The target was the archaeal 30S ribosomal protein S17.

Target sequence: MECEDPKCPIHGSVKTHGSSIEAVVVSDKAAKTVIVERPYTTFLKKYERSLRKSSRIPAYNPQCIGAKAGDTVIVEGCRRLSKTKSFVVTKIVKKSGA

Starting minibinder: PPPPSLMDLFVMIDEAKSRRQVRRVTRLAMDYVRRNMPRSPRSDMLISNLENLLESDASVEDQKQTGIFILQMIEVALQ

Predicted complex (target, then binder):
């Protein structure tokens, strides 16, 4: 059961360079693409308060990984794979239930 | 004036309202990486991702989302 996906970071030619972060998959509706979300904190200087927000980006979802909405994944930067994708899912760290 | 900190960059990109403002923060993020990270495949990839963002035709909001994600990757790389 070998993966023949040329964009696979494990079996293909796409190289990643160790800049990885955790994110949660919030959508898996497009072929080979997931939308991932990660919270961040910003600062509102006027109110001297931190504010929690989140960001969402599209990432390539290799067949051999097959991340689904609700999964917690590792995302790494890679070469531009398309006009909107320069990131790839490399690992599932926590699958959603069932 | 001193160059922006990483927190400054998060605040600046969050407050940006135009493509021009997002692109300016993106360039400042590239300068930040060059000043604060040794030259390596990791820092080269971060610069490349920021360069791709400068060339993007995506909406301002999508550019902001991507830029914030790259800033988060920079933050993790420095820990």
């Amino acid at each position: 059961m070998e993966c023949e996906d040329p964009k696979c970071p494990i079996h293909g030619s796409v190289k990643t360079h160790g800049s990885s972060i955790e994110a949660v998959v919030v959508s898996d509706k497009a072929a080979k693409t997931v939308i991932v979300e990660r919270p961040y904190t910003t600062f509102l200087k006027k109110y001297e308060r931190s504010l929690r927000k989140s960001s969402r980006i599209p990432a390539y979802n290799p067949q051999c990984i097959g991340a689904k909405a609700g999964d917690t994944v590792i995302v790494e930067g890679c070469r531009r794979l398309s006009k909107t994708k320069s990131f790839v899912v490399t690992k599932i760290v926590k699958k959603s239930g069932a | 004036p001193p160059p922006p900190s990483l927190m400054d960059l998060f605040v600046m990109i969050d407050e940006a309202k135009s493509r021009r403002q997002v692109r300016r923060v993106t360039r400042l993020a590239m300068d930040y990486v060059r000043r604060n990270m040794p030259r390596s495949p990791r820092s080269d990839m971060l610069i490349s991702n920021l360069e791709n963002l400068l060339e993007s035709d995506a909406s301002v909001e999508d550019q902001k989302q991507t830029g914030i994600f790259i800033l988060q990757m920079i933050e993790v790389a420095l820990q």

All structures and outcomes below came from computational prediction of the binding interface, and none was measured.

## Variant 1: R42Q

R42, in the binder's helix 3, lay against the target's G18 and S19. The predicted binding call for R42Q was unchanged, so the starting design remained the template, the best design so far. Glutamine kept both contacts and added a hydrogen bond to S19, which suggested that this spot had no particular need for a positive charge.

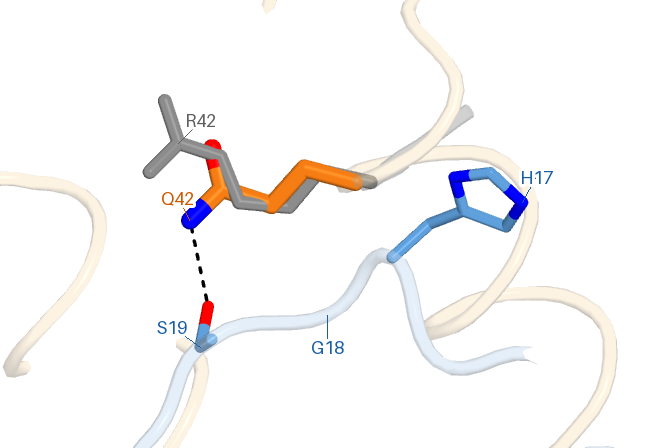
R42Q beside target H17, G18 and S19, with the old side chain in gray, the new one in orange and target residues in blue. In every panel, a dashed line is a polar contact in that particular model; the discussion ignores those that don't recur across predictions.

## Variant 2: F10M+Q65H

F10, in helix 1 of the binder, rested on the target's Y40. Q65, in helix 4, contacted target S55 and hydrogen-bonded to the backbone of target R56. Versus the template, F10M+Q65H was predicted to be the stronger binder, and it became the new template.

Both new residues kept their predecessors' contacts, and the differences appeared around them. Binder D14 now leaned on Y40 and binder F69 reached R56, while binder Q72 traded its contacts with Y40 and S55 for a hydrogen bond to target R38. The neighbors may have settled into a better fit, but neither mutation could be credited alone.

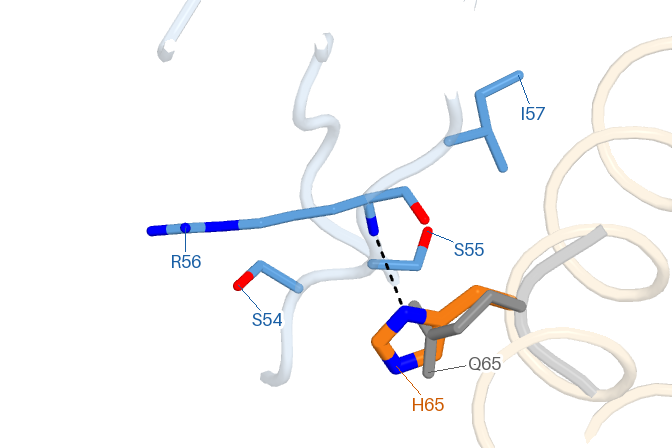
Q65H with target S54, S55, R56 and I57.

## Variant 3: V76E

V76, near the end of the binder's helix 4, sat against target I21. The predicted verdict on V76E was inconsequential, and the template stayed. Glutamate only grazed target S20 and I21. Since a small hydrophobic contact could be given up for a charge at no clear cost, this position probably lay at the rim of the interface.

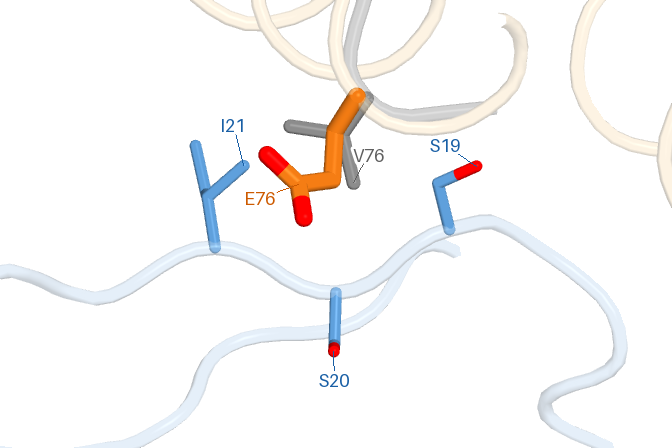
V76E near target S19, S20 and I21.

## Variant 4: Q72E+M73F

In helix 4, binder Q72 hydrogen-bonded to target R38 and the backbone of P39. Binder M73 covered target S19, I21, V75, E76 and F87, with a backbone hydrogen bond to S19. The computed call for Q72E+M73F was that binding went down, so the pair was dropped.

E72 formed a salt bridge with R38 but lost the bond to P39, plausibly because a carboxylate cannot donate a hydrogen bond as an amide can. F73 covered much the same surface as methionine but lost the S19 bond, and binder V76 came off I21. Either mutation could have been responsible.

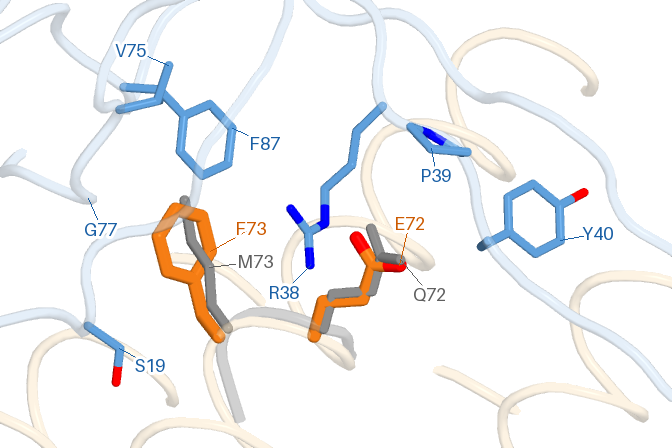
Q72E+M73F with target S19, R38, P39, V75 and F87.

## Variant 5: F69L+Q72R

The binder's F69, in helix 4, nestled among target I21, V36, E37, R38, S55, R56 and I57, and Q72 held R38 and the P39 backbone. In this binder, F69L+Q72R was predicted to reduce binding sharply, and it was discarded. The complex could not be modelled reliably, leaving no new contacts to read. Leucine may have underfilled the pocket, or arginine may have been repelled by target R38.

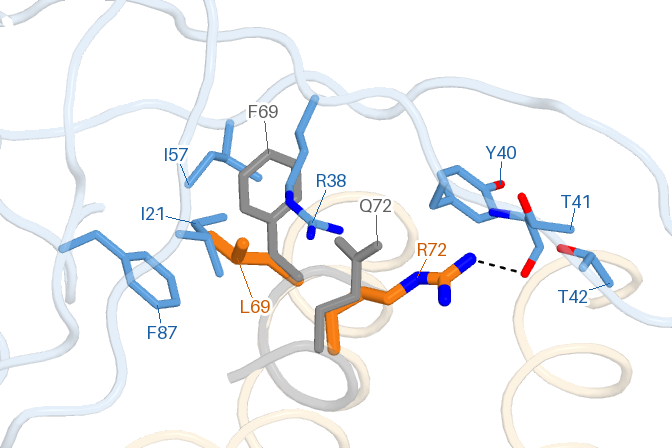
F69L+Q72R with target I21, R38, Y40 and I57.

## Variant 6: P41N+I68M

Binder P41, in helix 3, rested against target H17, and binder I68, in helix 4, against target Y40. After P41N+I68M, the binder showed a predicted loss in affinity, and the template was retained.

N41 only brushed H17. M68 kept Y40 and also reached target S55, but on helix 1, binder M10 and D14 lost their packing against Y40 and V11 left target F43. The loosening of helix 1 was a plausible cause, though it could not be assigned to one mutation.

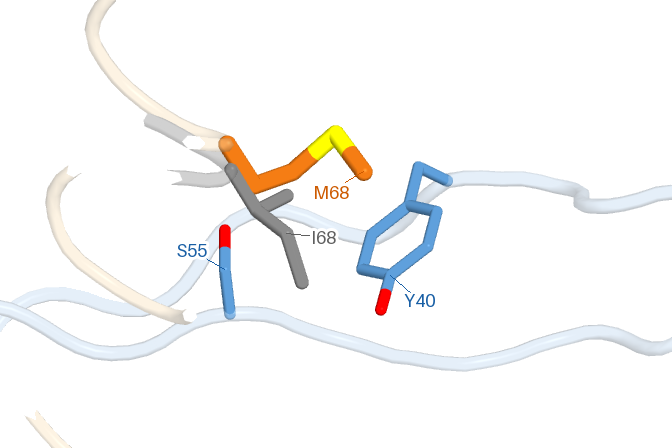
I68M with target Y40 and S55.

## Variant 7: M73R

Binder M73 stretched across target S19, I21, V75, E76 and F87. For M73R alone, the predicted binding call was weakened, so methionine stayed. Arginine added a hydrogen bond to the S19 backbone and still reached I21 and F87, but it lost V75 and E76 and formed no salt bridge with that glutamate. A charged tip was probably a poor substitute for a nonpolar chain on this largely hydrophobic patch.

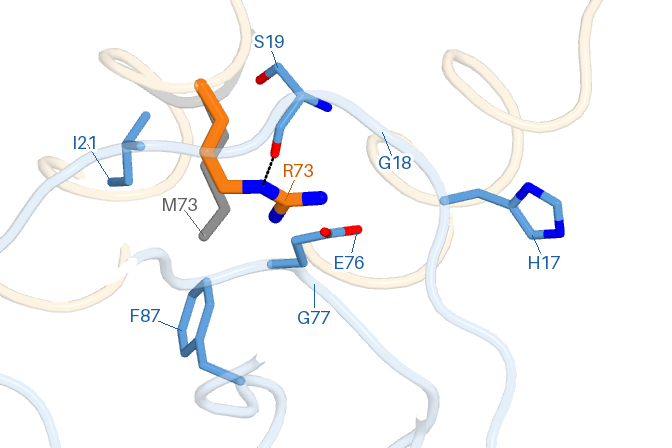
M73R with target S19, I21, E76 and F87.

## Variant 8: I70V

I70, in the binder's helix 4, touched target F87. Versus the template, I70V was predicted to be about an equally good binder, and it was not adopted. Valine kept the F87 contact, so isoleucine's extra carbon apparently added little.

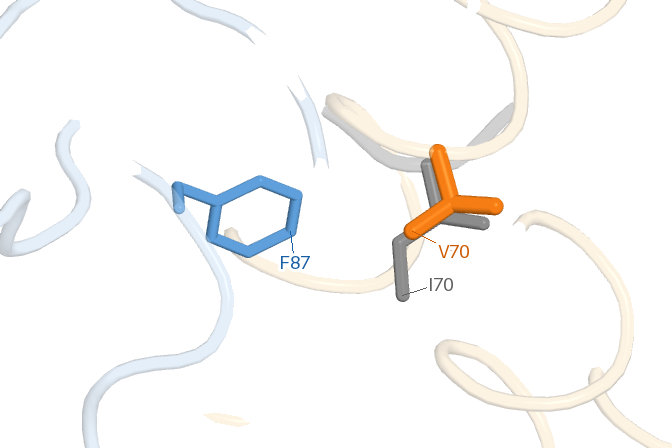
I70V against target F87.

## Variant 9: P1G

P1, in the loop at the binder's N-terminus, had no lasting contact with the target. The predicted verdict on P1G was beneficial, and it joined F10M+Q65H in the template. Glycine made no lasting contact either, so the interface offered no explanation for the gain.

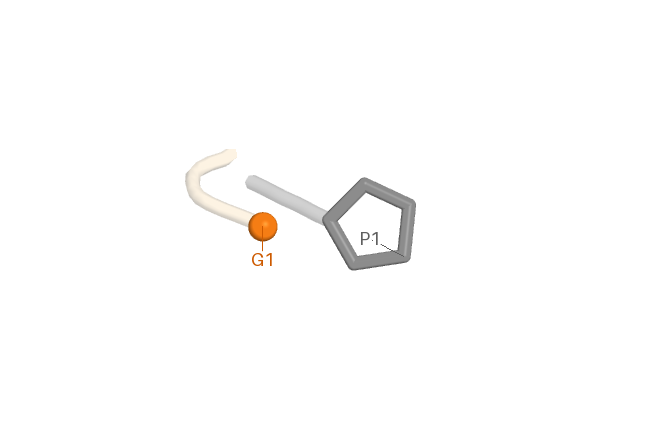
P1G, with no target residue close enough to be drawn.

## Variant 10: M7F+V76M

Binder M7, in helix 1, only skimmed target T41, while binder V76 sat on target I21. The computed call for M7F+V76M was that binding stayed flat, and neither mutation was kept. F7 reached target F43, M76 held on to I21, and binder D14 gained a hydrogen bond to target T42. Extra bulk at these apparently peripheral positions added contacts without a net benefit.

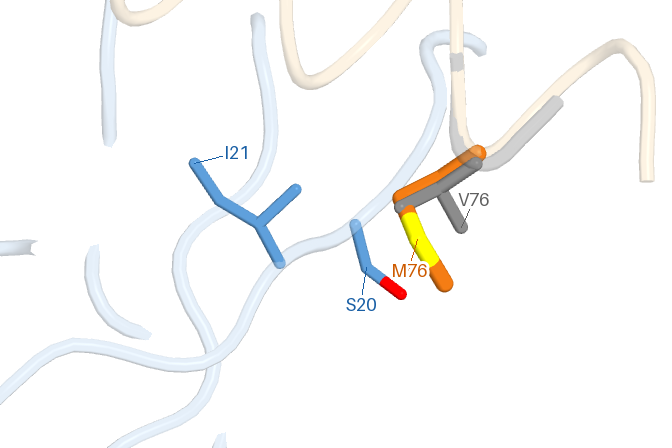
V76M beside target S20 and I21.

## Variant 11: N49E+H65W

Both binder residues made hydrogen bonds to the target's backbone, N49 from helix 3 to C78 and H65 from helix 4 to R56. H65 also lay against target S55. In this binder, N49E+H65W was predicted to reduce binding greatly, and the template stood.

Both bonds disappeared. E49 only grazed target G77, C78 and F87, and W65 kept just S55. Helix 3 loosened further, as binder M45 left C78 and binder N52 lost its bond to target S86. Backbone hydrogen bonds need the right chemistry and reach, and losing them on two helices probably explained the drop, although each mutation's share was unknown.

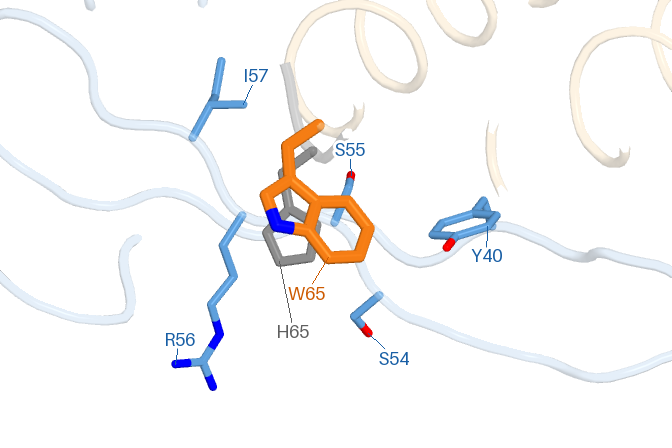
H65W with target Y40, S54, S55, R56 and I57.

## Variant 12: F69K

The ring of binder F69 filled a pocket formed by target I21, A23, V36 and I57 and bordered by E37, R38, S55 and R56. After F69K, the binder showed a large predicted loss in affinity, and the mutation was rejected. No trustworthy bound structure emerged. Lysine would have put a positive charge among nonpolar side chains and close to target arginines, while probably leaving much of the ring's space empty.

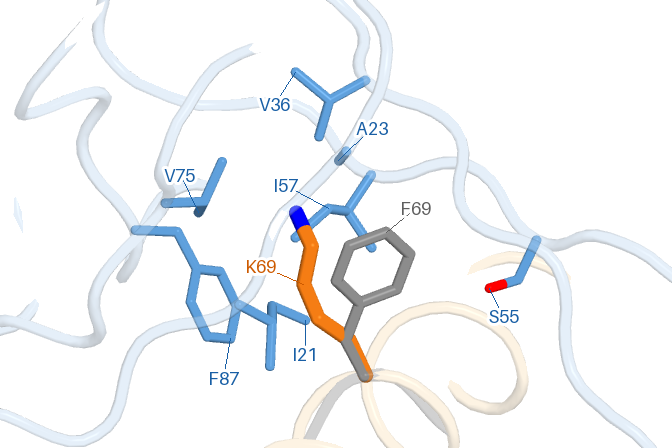
F69K laid onto the earlier design's pose, with target I21, A23, V36 and I57.

## Variant 13: M10E+T66V

Binder M10 lay on target Y40, and binder T66, in helix 4, on target F87. The predicted binding call for M10E+T66V was severely weakened, so both were left behind.

V66 kept F87 and added target I57. E10, however, left Y40 and only brushed target T41 and T42. Binder D14 also stopped packing against Y40, and binder Q72 lost its bond to the target's P39 backbone. Replacing Y40's nonpolar partner with a charge looked the likelier cause, but the pair did not isolate it.

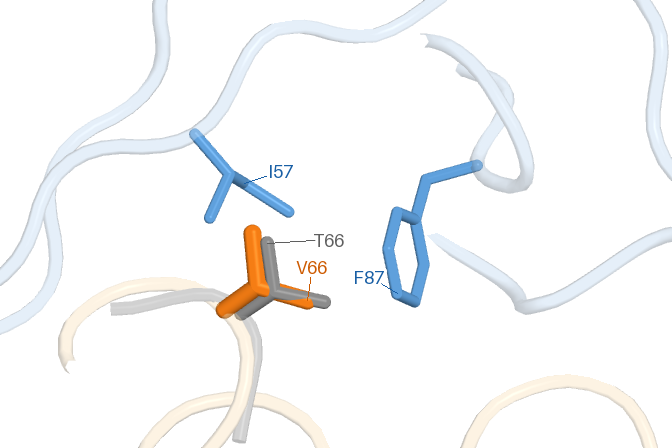
T66V with target I57 and F87.

## Variant 14: I68P

I68, within the binder's helix 4, contacted target Y40 and S55. Versus the template, I68P was predicted to be a far weaker binder, and it was discarded. Proline still touched Y40 but lost S55, while binder D14 lost both its hydrogen bond and its packing with Y40. Proline lacks the backbone NH that a helix relies on, so it may have distorted the helix carrying F69, Q72 and M73.

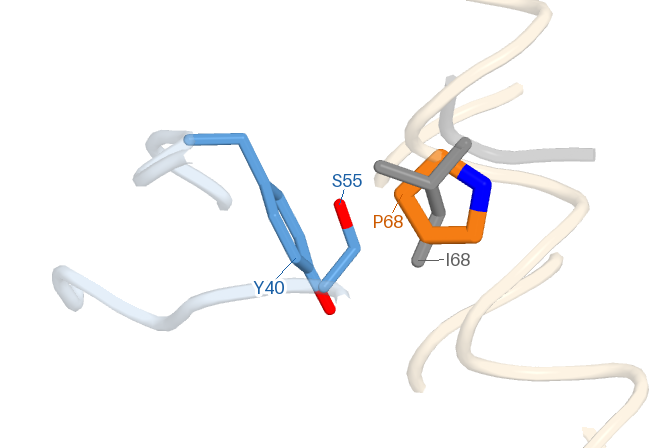
I68P with target Y40 and S55.

## Variant 15: F69V

Binder F69 spanned its pocket from target I21 and A23 across to R38, S55 and I57. The predicted verdict on F69V was detrimental, and phenylalanine stayed. Valine touched target I21, I57 and F87 but no longer reached A23, V36 to R38, S55 or R56. Hydrophobicity alone seemed insufficient without the size to fill the site.

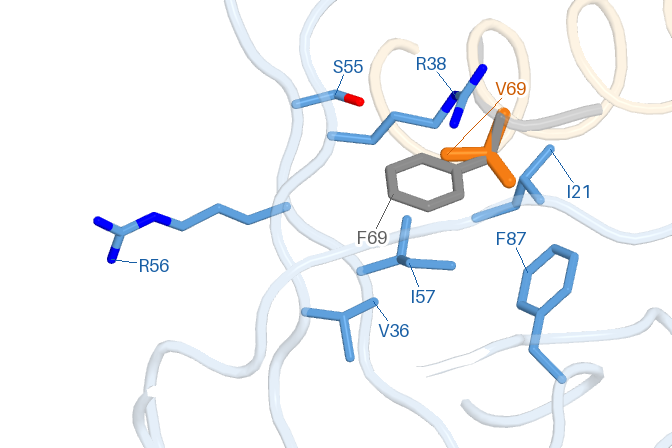
F69V with target I21, V36, R38, I57 and F87.

## Variant 16: N52Q

N52, in the binder's helix 3, lay against target R80 and hydrogen-bonded to target S86. The computed call for N52Q was that binding stayed flat, leaving the template as it was. Glutamine preserved both interactions, so this site apparently had room for an amide of either length.

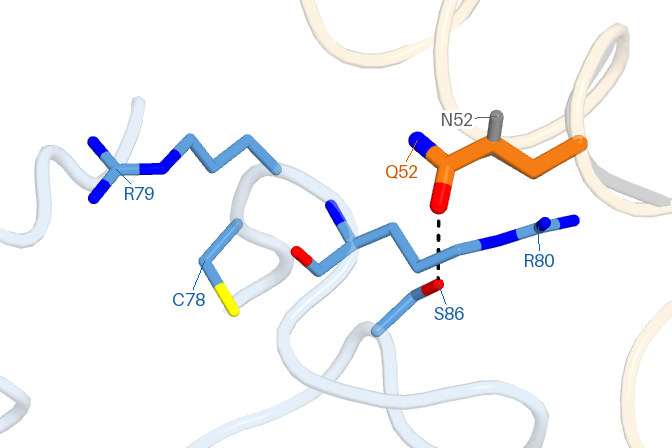
N52Q with target C78, R79, R80 and S86.

## Variant 17: L46N

L46, also in the binder's helix 3, made only glancing contact with target S19. In this binder, L46N was predicted to reduce binding, and it was not kept. Asparagine had no persistent target contact, and binder D14 lost its packing against target Y40. So small a change in contacts hardly explained the result. Leucine may have supported the binder's own fold, since asparagine is more polar and less suited to helices.

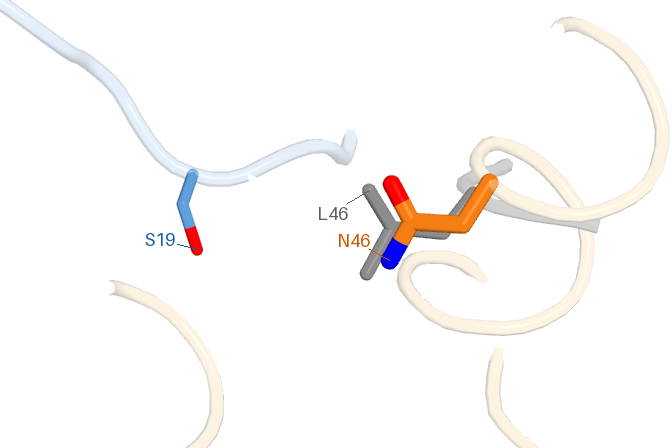
L46N near target S19.

## Variant 18: F69Y

Binder F69 reached target A23 as well as I21, V36 and I57, along with the pocket's more polar border. After F69Y, the binder showed a large predicted loss in affinity, and the template was retained.

Tyrosine made hydrogen bonds to the backbone of target V36, R38 and S55, but lost A23, E37 and R56. The pocket probably fitted phenylalanine too closely to accept a hydroxyl, and the new bonds may not have repaid the cost of shifting the ring and burying a polar group.

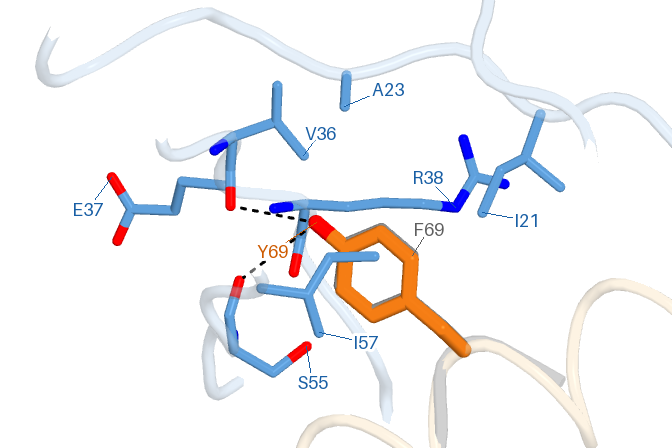
F69Y with target I21, A23, V36, R38 and S55.

## Variant 19: M10H

Binder M10 rested on the ring of target Y40. The predicted binding call for M10H was weakened, so methionine remained. Histidine left Y40 and only grazed target T42, while binder V11 came off target F43 and binder D14 stopped packing against Y40. Phenylalanine and methionine had both held Y40, whereas glutamate and histidine had not, which pointed to a need for a nonpolar side chain here.

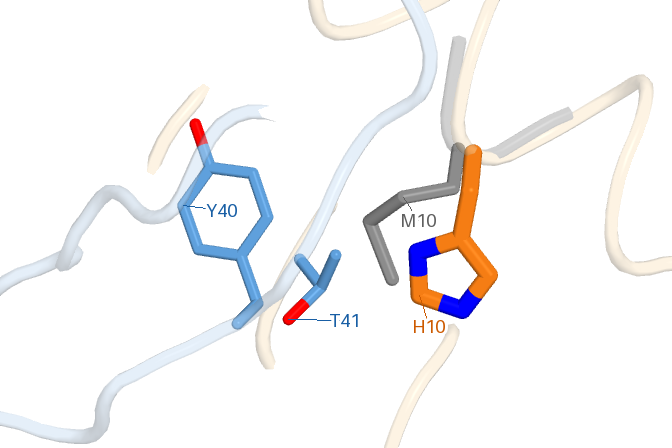
M10H with target Y40 and T41.

## The final design

The best design overall carried P1G+F10M+Q65H. It was predicted to bind far better than the starting design, with a confidently modelled interface.

Final sequence: GPPPSLMDLMVMIDEAKSRRQVRRVTRLAMDYVRRNMPRSPRSDMLISNLENLLESDASVEDQKHTGIFILQMIEVALQ

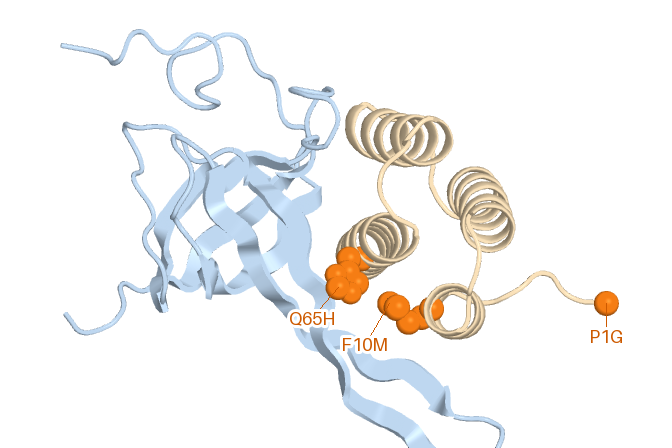
The whole final complex, with the target in pale blue, the binder in pale orange and the side chains that differ from the start as orange spheres.

The predictions favored an intact helix 4 lying on the target's strands, anchored by phenylalanine at binder position 69 in the pocket around target I21, A23, V36 and I57. Smaller, charged and hydroxyl-bearing replacements all fared worse. Methionine suited binder position 73, over target I21, V75 and F87. On helix 1, a nonpolar residue was favored at position 10, working with binder D14 and I68 to hold target Y40, while D14 also paired with target K53.

Around that core, the favored designs kept hydrogen bonds to the target's backbone, from binder N49 to C78, H65 to R56 and Q72 to P39, although these positions were only tested in paired mutations. The final model also had salt bridges from binder E55 to target R80 and binder D57 to target K83, neither of them probed. Binder positions 7, 42, 52, 70 and 76 tolerated the substitutions tried.

The predictions argued against proline within helix 4, arginine at binder position 73, and polar residues at 10 or 46. They also gave no reason to trade a well-fitting nonpolar side chain for an extra hydrogen bond.